# Mutating an antibody Fv against a Stenotrophomonas DUF2635 protein

Target, a DUF2635 domain-containing protein from Stenotrophomonas (possibly one domain of it): MNTAFLVPRKGLTVLQPRSAKNPTPVPLPAEGATVPLTSYWRRRLAVGDVVHSPPPKAAKTTITDKTGE

Starting antibody Fv: VH: EVQLVESGGGLVQPGGSLRLSCATSGYTFSTHTLHWMRQAPGKGLEWVAGIEPLDGYISHNQRFMDRFTISVDKSTSTAYMQMNSLRAEDTAVYYCARPPLPGRSSGTDNNGVWGQGTLVTVSS VL: DIQMTQSPSSLSASVGDRVTITCRASQDISQQLNWYQQKPGKAPKLLIYYADSLQSGVPSRFSGSGSGTDYTLTISSLQPEDFATYYCQQDYDDVLTFGQGTKVEIK

In silico complex, binder last:
């Protein structure tokens, strides 16, 4: 399945779709999230409610691997 | 007011071609998905294809994709469906539709809207 | 493709009855489920979108519910103008599919 990292347009609250696993709707985080490109998200993109963005650079785990067997 | 008006239907012989139009008004055409649907006499609803005019993304029902193609003209806010190699089983009312937009604010653009349809009759 | 199974295929009811129509999807569709009403010779009319949201101008006797794969349209007190065919339709992916329809007839 295609995915995209999407960010809400500044000042807009964009709810994520509900599902069996996530029955309570929660907003898309202001910093964005990776979502599946369902028709829901494609339509939100098309109207400009969300935009593509590079994902935030994840901090690398620099902890020495004590289990690095 | 959001309106979708289909045109271009009519009587055509098997193997013929026809181009349907969907003229839209009352909303920003380029940013909303548009679908083509059909309904044969006495039958249920069937999806034909969809297009997102902003980037030209097209989805097709595989049953039709070799004979039917869809397009848009953003400058006239019009969608088209070119139908080729028509068969008797393609006889149907053809609709264009804008799907609803869930999760948007309570403004006027959440509604799904269908046109009134245009009849295509394929008959020898 | 996501398959949509409606039941029943038809029903007979009287004015004032509570009517329930069900729709099952072949996979979780995250409540991206629409309900349409269609009268003979007319275009379909959207009643419910996103499983439970009432489209503007639709009477409050219509309601939707469900999640995951199982969805329901309810008419709380059937009116004469409600005798029609009803369709569910998934709007989850970019390949749209409809249920087979449910004809609601006067008893």
């Amino acid at each position: 399945m295609n995915t995209a990292f999407l960010v809400p347009r500044k000042g807009l609250t964009v709810l994520q779709p509900r599902s069996a696993k996530n029955p309570t709707p929660v907003p898309l985080p202001a910093e964005g999230a990776t979502v599946p490109l369902t028709s829901y998200w494609r339509r939100r993109l098309a109207v400009g409610d969300v935009v593509h963005s590079p994902p935030p650079k994840a901090a690398k785990t620099t902890i020495t691997d004590k289990t690095g067997e | 007011e959001v309106q979708l008006v289909e045109s271009g239907g009519g009587l055509v012989q098997p193997g013929g071609s026809l181009r349907l139009s969907c003229a839209t008004s009352g909303y920003t055409f380029s940013t909303h998905t548009l679908h083509w649907m059909r309904q044969a006499p006495g039958k249920g609803l069937e999806w034909v294809a969809g297009i997102e005019p902003l980037d030209g993304y097209i989805s097709h029902n595989q049953r039709f994709m070799d004979r039917f193609t869809i397009s848009v003209d953003k400058s006239t806010s019009t969608a088209y469906m070119q139908m080729n190699s028509l068969r008797a089983e393609d006889t149907a009312v053809y609709y264009c539709a804008r799907p609803p937009l869930p999760g948007r604010s309570s403004g006027t653009d959440n509604n799904g809207v269908w046109g009134q349809g245009t009849l295509v009759t394929v008959s020898s | 493709d996501i398959q949509m199974t409606q039941s029943p295929s038809s029903l007979s009811a009287s004015v004032g009855d509570r009517v329930t129509i069900t729709c099952r999807a072949s996979q979780d569709i995250s409540q991206q489920l629409n309900w349409y009403q269609q009268k003979p010779g007319k275009a379909p009319k959207l009643l419910i979108y996103y499983a439970d949201s009432l489209q503007s101008g639709v009477p409050s006797r219509f309601s939707g519910s469900g999640s995951g794969t199982d969805y329901t349209l309810t008419i709380s007190s059937l009116q004469p103008e409600d005798f029609a065919t009803y369709y569910c339709q998934q709007d989850y992916d970019d390949v749209l599919t409809f249920g087979q329809g449910t004809k609601v007839e006067i008893k």

The site comprised an arginine-rich helical stretch of the target, from Ser39 to Val47, and loop residues including Arg9, Leu12 to Arg18, and Asp49. Antibody residues are marked HC (heavy chain) or LC (light chain), and numbering is sequential along each chain. Every structure and outcome described here was computed, and none was measured.

## 1. LC Q32V

LC Q32V ranked worse than the starting design. In CDR-L1, LC Gln32 had hydrogen-bonded to target Ser39 and rested against Tyr40. Valine is shorter and lacks a polar side-chain group, which may explain the loss, but the variant could not be placed reliably.

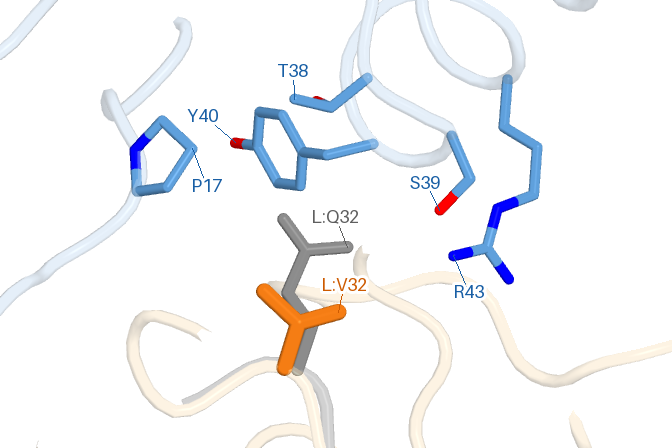
LC Q32V overlaid on the earlier pose near target Ser39 and Tyr40, with the old side chain gray, the new one orange and target residues blue. Only one of the repeated predictions is pictured each time, with dashes for its possible hydrogen bonds; only those that persist from model to model count as bonds in the text.

## 2. HC L101V

HC L101V produced a large predicted gain and became the best design so far. This CDR-H3 position lay against target Arg43 and Val47 as either leucine or valine. The only new feature was HC Arg104 approaching the like-charged target Arg44, so the contacts did not explain the gain. The smaller, β-branched side chain may have suited the loop's conformation.

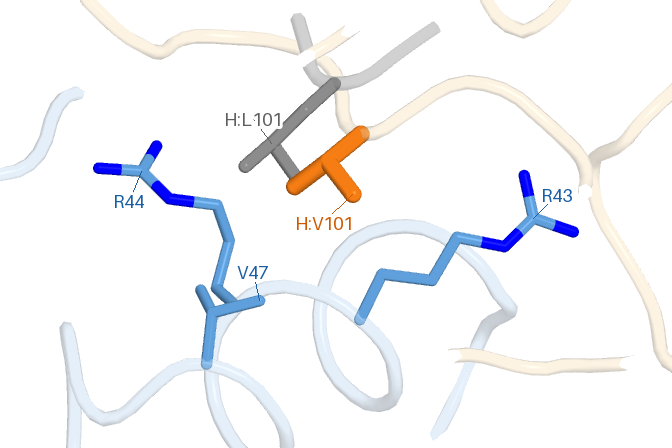
HC L101V with target Arg43, Arg44 and Val47.

## 3. HC T31M + LC D52L

This pair was disfavored by the calculation, and Trial 2 remained the best. In CDR-H1, HC Met31 contacted target Val47, whereas threonine had contacted Ala46. In CDR-L2, LC Leu52 gave up the aspartate's salt bridge and only grazed target Arg18.

Although some contacts formed elsewhere, HC Pro100 and HC Gly103 lost their backbone hydrogen bonds to target Arg43 and Arg44. These losses may have contributed, but neither mutation could be singled out.

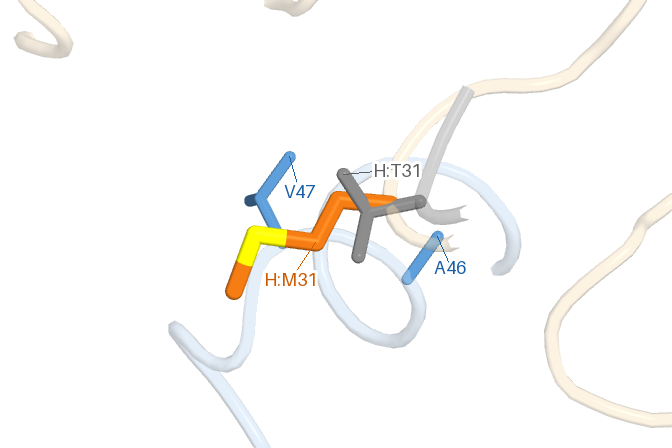
HC T31M with target Ala46 and Val47.

## 4. HC P99E + LC Q31A

Predicted affinity increased with HC P99E + LC Q31A, and both were carried forward. In CDR-H3, HC Glu99 formed a salt bridge with target Arg43, which proline had merely leaned against. LC Ala31, in CDR-L1, kept little of the glutamine's contact with target Arg18.

The pose also shifted. HC Val101 left target Arg43 and Val47, while HC Glu52 reached Ala46. The backbones of HC Pro102 and HC Gly103 bonded to target Arg44 and the Leu15 backbone, respectively. The new charge pair was a plausible source of the gain, though it was not tested alone.

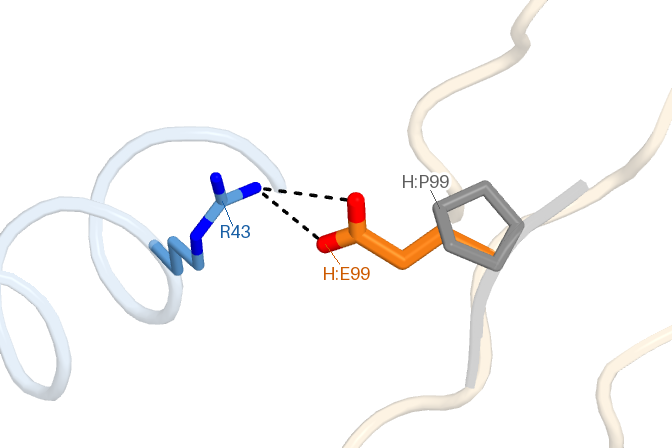
HC P99E with target Arg43, the old binder overlaid on the new pose.

## 5. HC T31M + HC T33L + LC A31Q + LC D52L

These mutations together ranked better, giving a new best design so far. In CDR-H1, HC Leu33 made a nonpolar contact with target Val47, which threonine had only brushed. HC Met31 remained marginal, near target Arg9, Val47 and Asp49.

The restored LC Gln31 hydrogen-bonded to target Arg18, as did LC Ser53, and LC Leu52 lay against that arginine in place of the salt bridge. The pair disfavored in Trial 3 was thus accommodated in this setting, although individual contributions were unresolved.

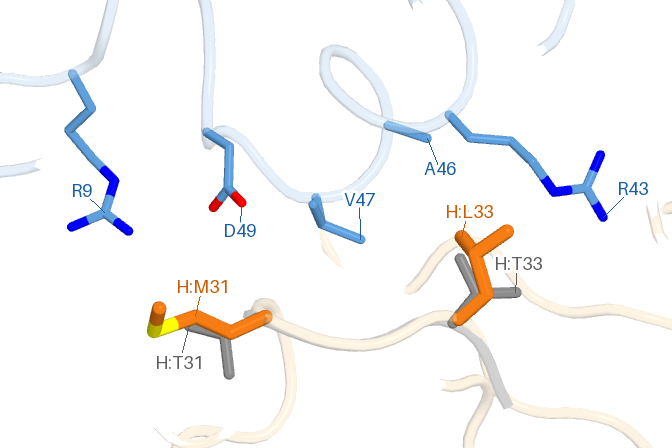
HC T33L and HC T31M with target Arg9, Ala46, Val47 and Asp49.

## 6. HC S30I + HC R104Y + LC Y50W + LC L52D

This combination caused a large predicted loss and was not kept. HC position 30 stayed peripheral. HC Tyr104 skimmed target residues 12 to 15, relieving a like-charge approach to Arg9 but forfeiting the salt bridge with Asp49.

LC Trp50 lay along target residues 15 to 17 and kept a backbone hydrogen bond to Arg18, but lost the tyrosine's packing against Arg18 and Tyr40. LC Asp52 regained its salt bridge with target Arg18. This apparently did not offset the damage, which included the backbone bonds of HC Pro102 and HC Gly103.

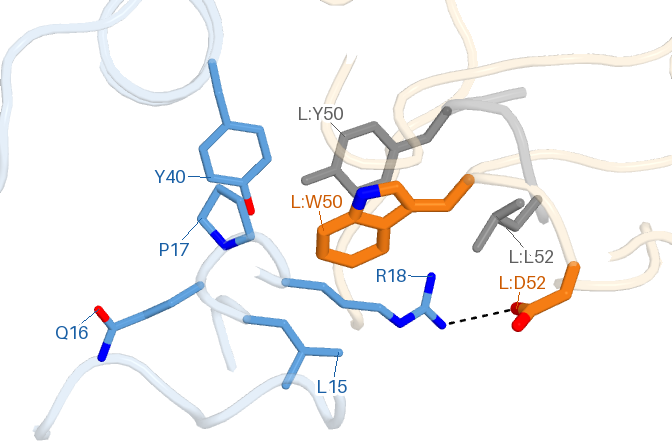
LC Y50W and LC L52D with target Leu15 to Arg18 and Tyr40.

## 7. HC E52I + HC T108S

The calculation strongly disfavored HC E52I + HC T108S, and Trial 5 stood. In CDR-H2, HC Ile52 touched target Ala46 as glutamate had, while HC Ser108 lost a faint contact with target Leu12. The contact between HC Leu33 and target Val47 also disappeared, as did the bond from LC Ser53 to target Arg18. This trial alone could not separate the two mutations.

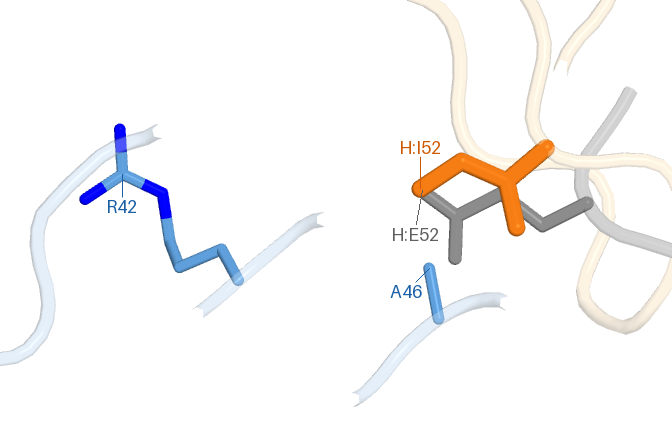
HC E52I with target Arg42 and Ala46.

## 8. HC L33D + HC P102M + LC Q32H + LC Y50Q

This set ranked far worse and was discarded. It put a charge where HC Leu33 had met the nonpolar target Val47, and removed the rigid HC Pro102 beside target Arg44. It also replaced LC Gln32, bonded to target Ser39 and the Tyr40 backbone, and LC Tyr50, which spanned target Arg18 and Tyr40. No dependable pose emerged, so the new contacts were unknown.

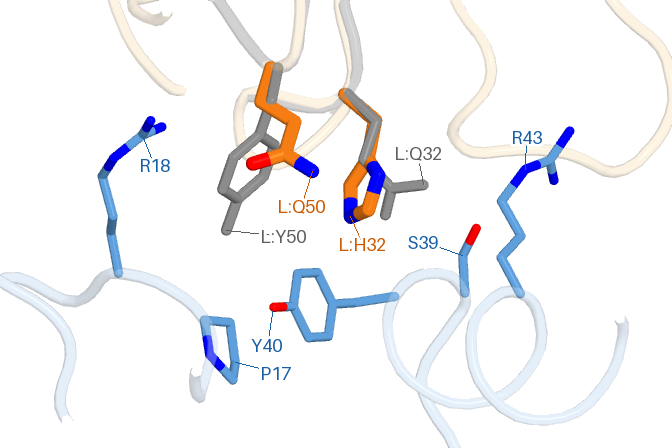
LC Q32H and LC Y50Q overlaid on the earlier pose, with target Arg18, Ser39 and Tyr40.

## 9. HC E52I

Alone, HC E52I sharply decreased predicted affinity, enough to account for Trial 7, and was not retained. Contact with target Ala46 persisted and HC Arg104 gained one with target Leu12, so the contacts offered no explanation. HC Glu52 had paired with target Arg42 in the starting design, and its charge may still have complemented the basic helix without a direct salt bridge.

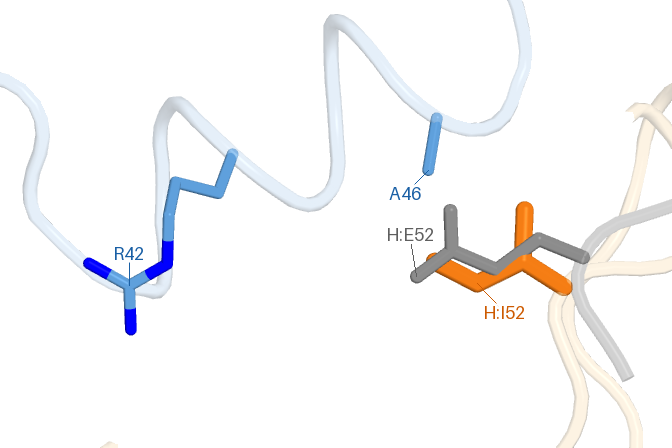
HC E52I with target Arg42 and Ala46.

## 10. HC G103D

HC G103D was predicted to be highly damaging and was dropped. The aspartate contacted target Leu15 and formed a salt bridge with Arg18, but the glycine's backbone-to-backbone hydrogen bond with Leu15 was lost. Packing between HC Pro102 and target Arg44, and between LC Tyr92 and target Ser39, was lost too. Glycine probably allowed a close backbone approach that mattered more than an added charge pair.

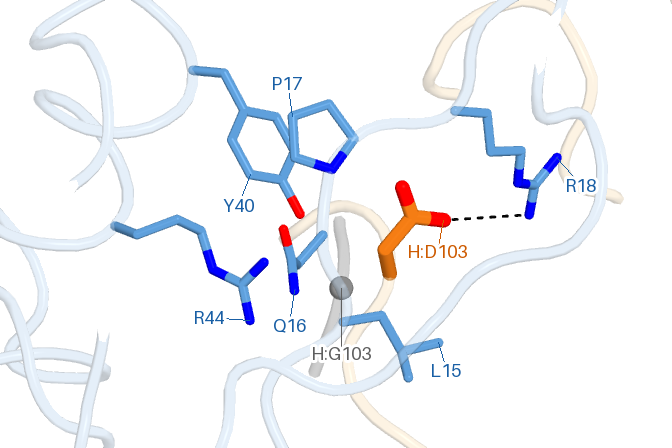
HC G103D with target Leu15, Arg18 and Arg44.

## 11. HC S105E

HC S105E was predicted to be tolerated, with no clear gain, so serine was kept. Both residues lay against target Thr13, but only serine made a backbone-to-backbone hydrogen bond with it. That bond appeared dispensable at this CDR-H3 position.

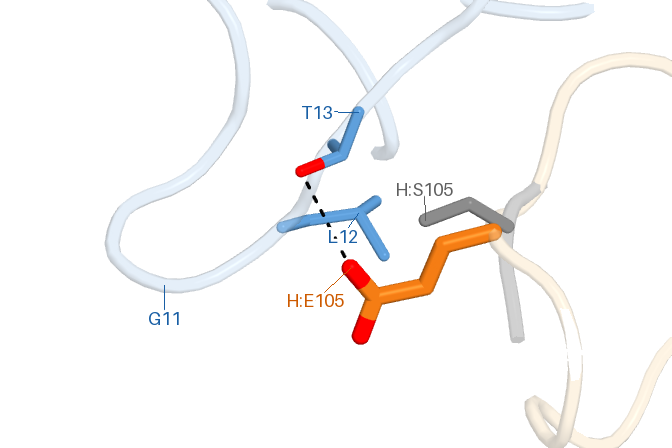
HC S105E with target Leu12 and Thr13.

## 12. LC Q32F

A predicted loss followed LC Q32F, leaving the best design so far unchanged. The ring lay against target Ser39 and Tyr40 but could not reproduce the glutamine's hydrogen bonds. HC Leu33 also moved from target Val47 to Ala46. Together with Trial 1, this suggested that LC position 32 needed hydrogen bonding that neither a small nor a large nonpolar side chain could supply.

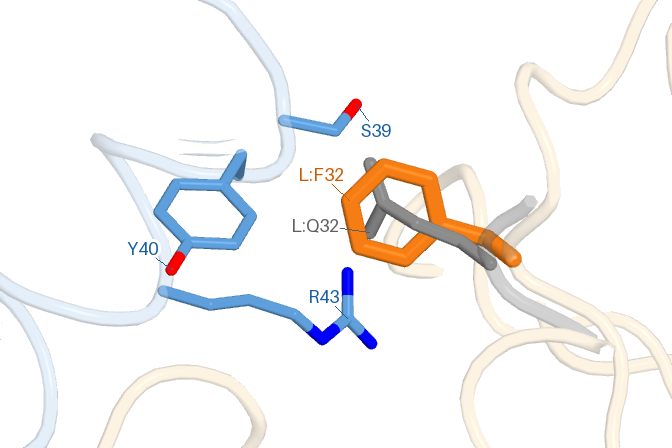
LC Q32F with target Ser39, Tyr40 and Arg43.

## 13. HC T108S

The ranking was essentially unchanged by HC T108S, which was not carried forward. Threonine and serine both made only glancing contact with target Leu12, so the methyl group seemed unimportant. This further implicated HC E52I in Trial 7.

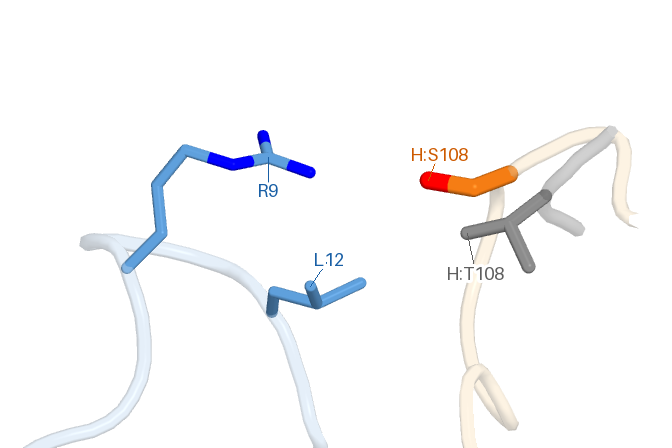
HC T108S with target Arg9 and Leu12.

## 14. HC P102G + HC G103D + LC Y92H + LC D93P

Predicted affinity fell steeply with this combination, and Trial 5 again stood. HC Pro102 and HC Gly103 had made backbone bonds to target Arg44 and Leu15. In CDR-L3, LC Tyr92 had engaged target Ser39, while LC Asp93 had only skirted Arg43. The variant's pose was too uncertain to interpret. HC G103D, already damaging alone, may have been sufficient to explain the result.

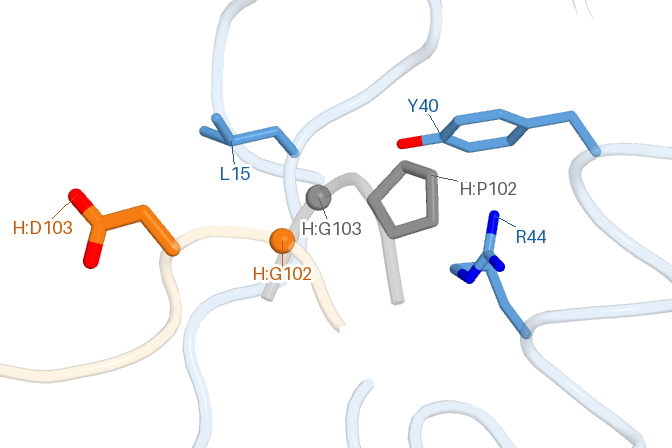
HC G103D and HC P102G overlaid on the earlier pose, with target Leu15, Tyr40 and Arg44.

## 15. HC M31S

HC M31S ranked about level with the best design so far and was not adopted. Serine kept a faint contact with target Val47 and lost methionine's equally faint contacts with Arg9 and Asp49. HC Met31 therefore probably contributed little to the gain in Trial 5.

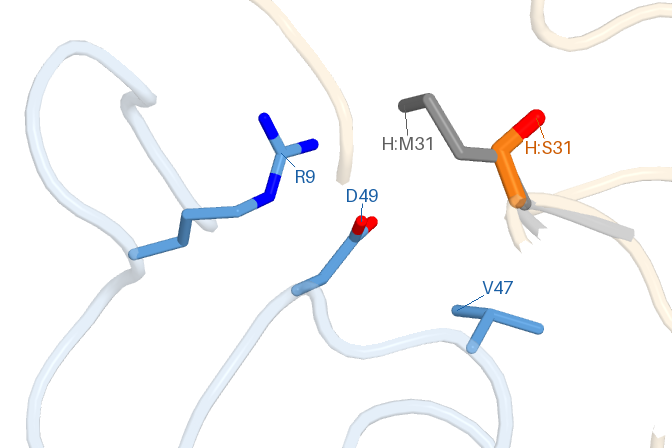
HC M31S with target Arg9, Val47 and Asp49.

## Final design and target preferences

The best design overall came from Trial 5 and carried HC T31M + HC T33L + HC P99E + HC L101V + LC D52L. It ranked far better than the start, and its interface was predicted with confidence.

Final sequence: VH: EVQLVESGGGLVQPGGSLRLSCATSGYTFSMHLLHWMRQAPGKGLEWVAGIEPLDGYISHNQRFMDRFTISVDKSTSTAYMQMNSLRAEDTAVYYCAREPVPGRSSGTDNNGVWGQGTLVTVSS VL: DIQMTQSPSSLSASVGDRVTITCRASQDISQQLNWYQQKPGKAPKLLIYYALSLQSGVPSRFSGSGSGTDYTLTISSLQPEDFATYYCQQDYDDVLTFGQGTKVEIK

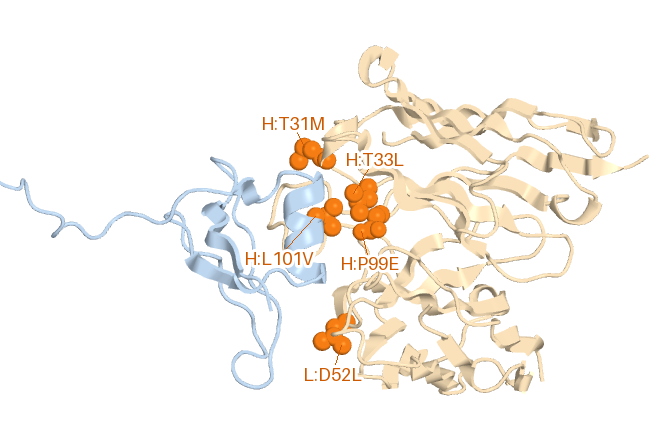
The final complex, with the target pale blue, the binder pale orange and side chains that differ from the start as orange spheres.

Along the target helix, the predictions favored glutamate at HC 52, valine over leucine at HC 101, and the hydrogen-bonding LC Gln32 at target Ser39 and Tyr40. At the loop, they favored glycine at HC 103, pairing with the target Leu15 backbone.

Other preferences rested on combined mutations and were less certain. These were an acidic HC 99 facing target Arg43, an aliphatic HC 33 on target Val47, proline at HC 102 beside target Arg44, and a basic HC 104 facing target Asp49. Target Arg18 was well accommodated by packing and neutral hydrogen bonds from LC Gln31, Tyr50, Leu52 and Ser53. HC positions 31, 105 and 108 tolerated the single substitutions tried.

The calculations argued against nonpolar residues at LC 32, against trading the HC 52 charge for isoleucine, and against adding a salt bridge to target Arg18 at the expense of the CDR-H3 backbone fit.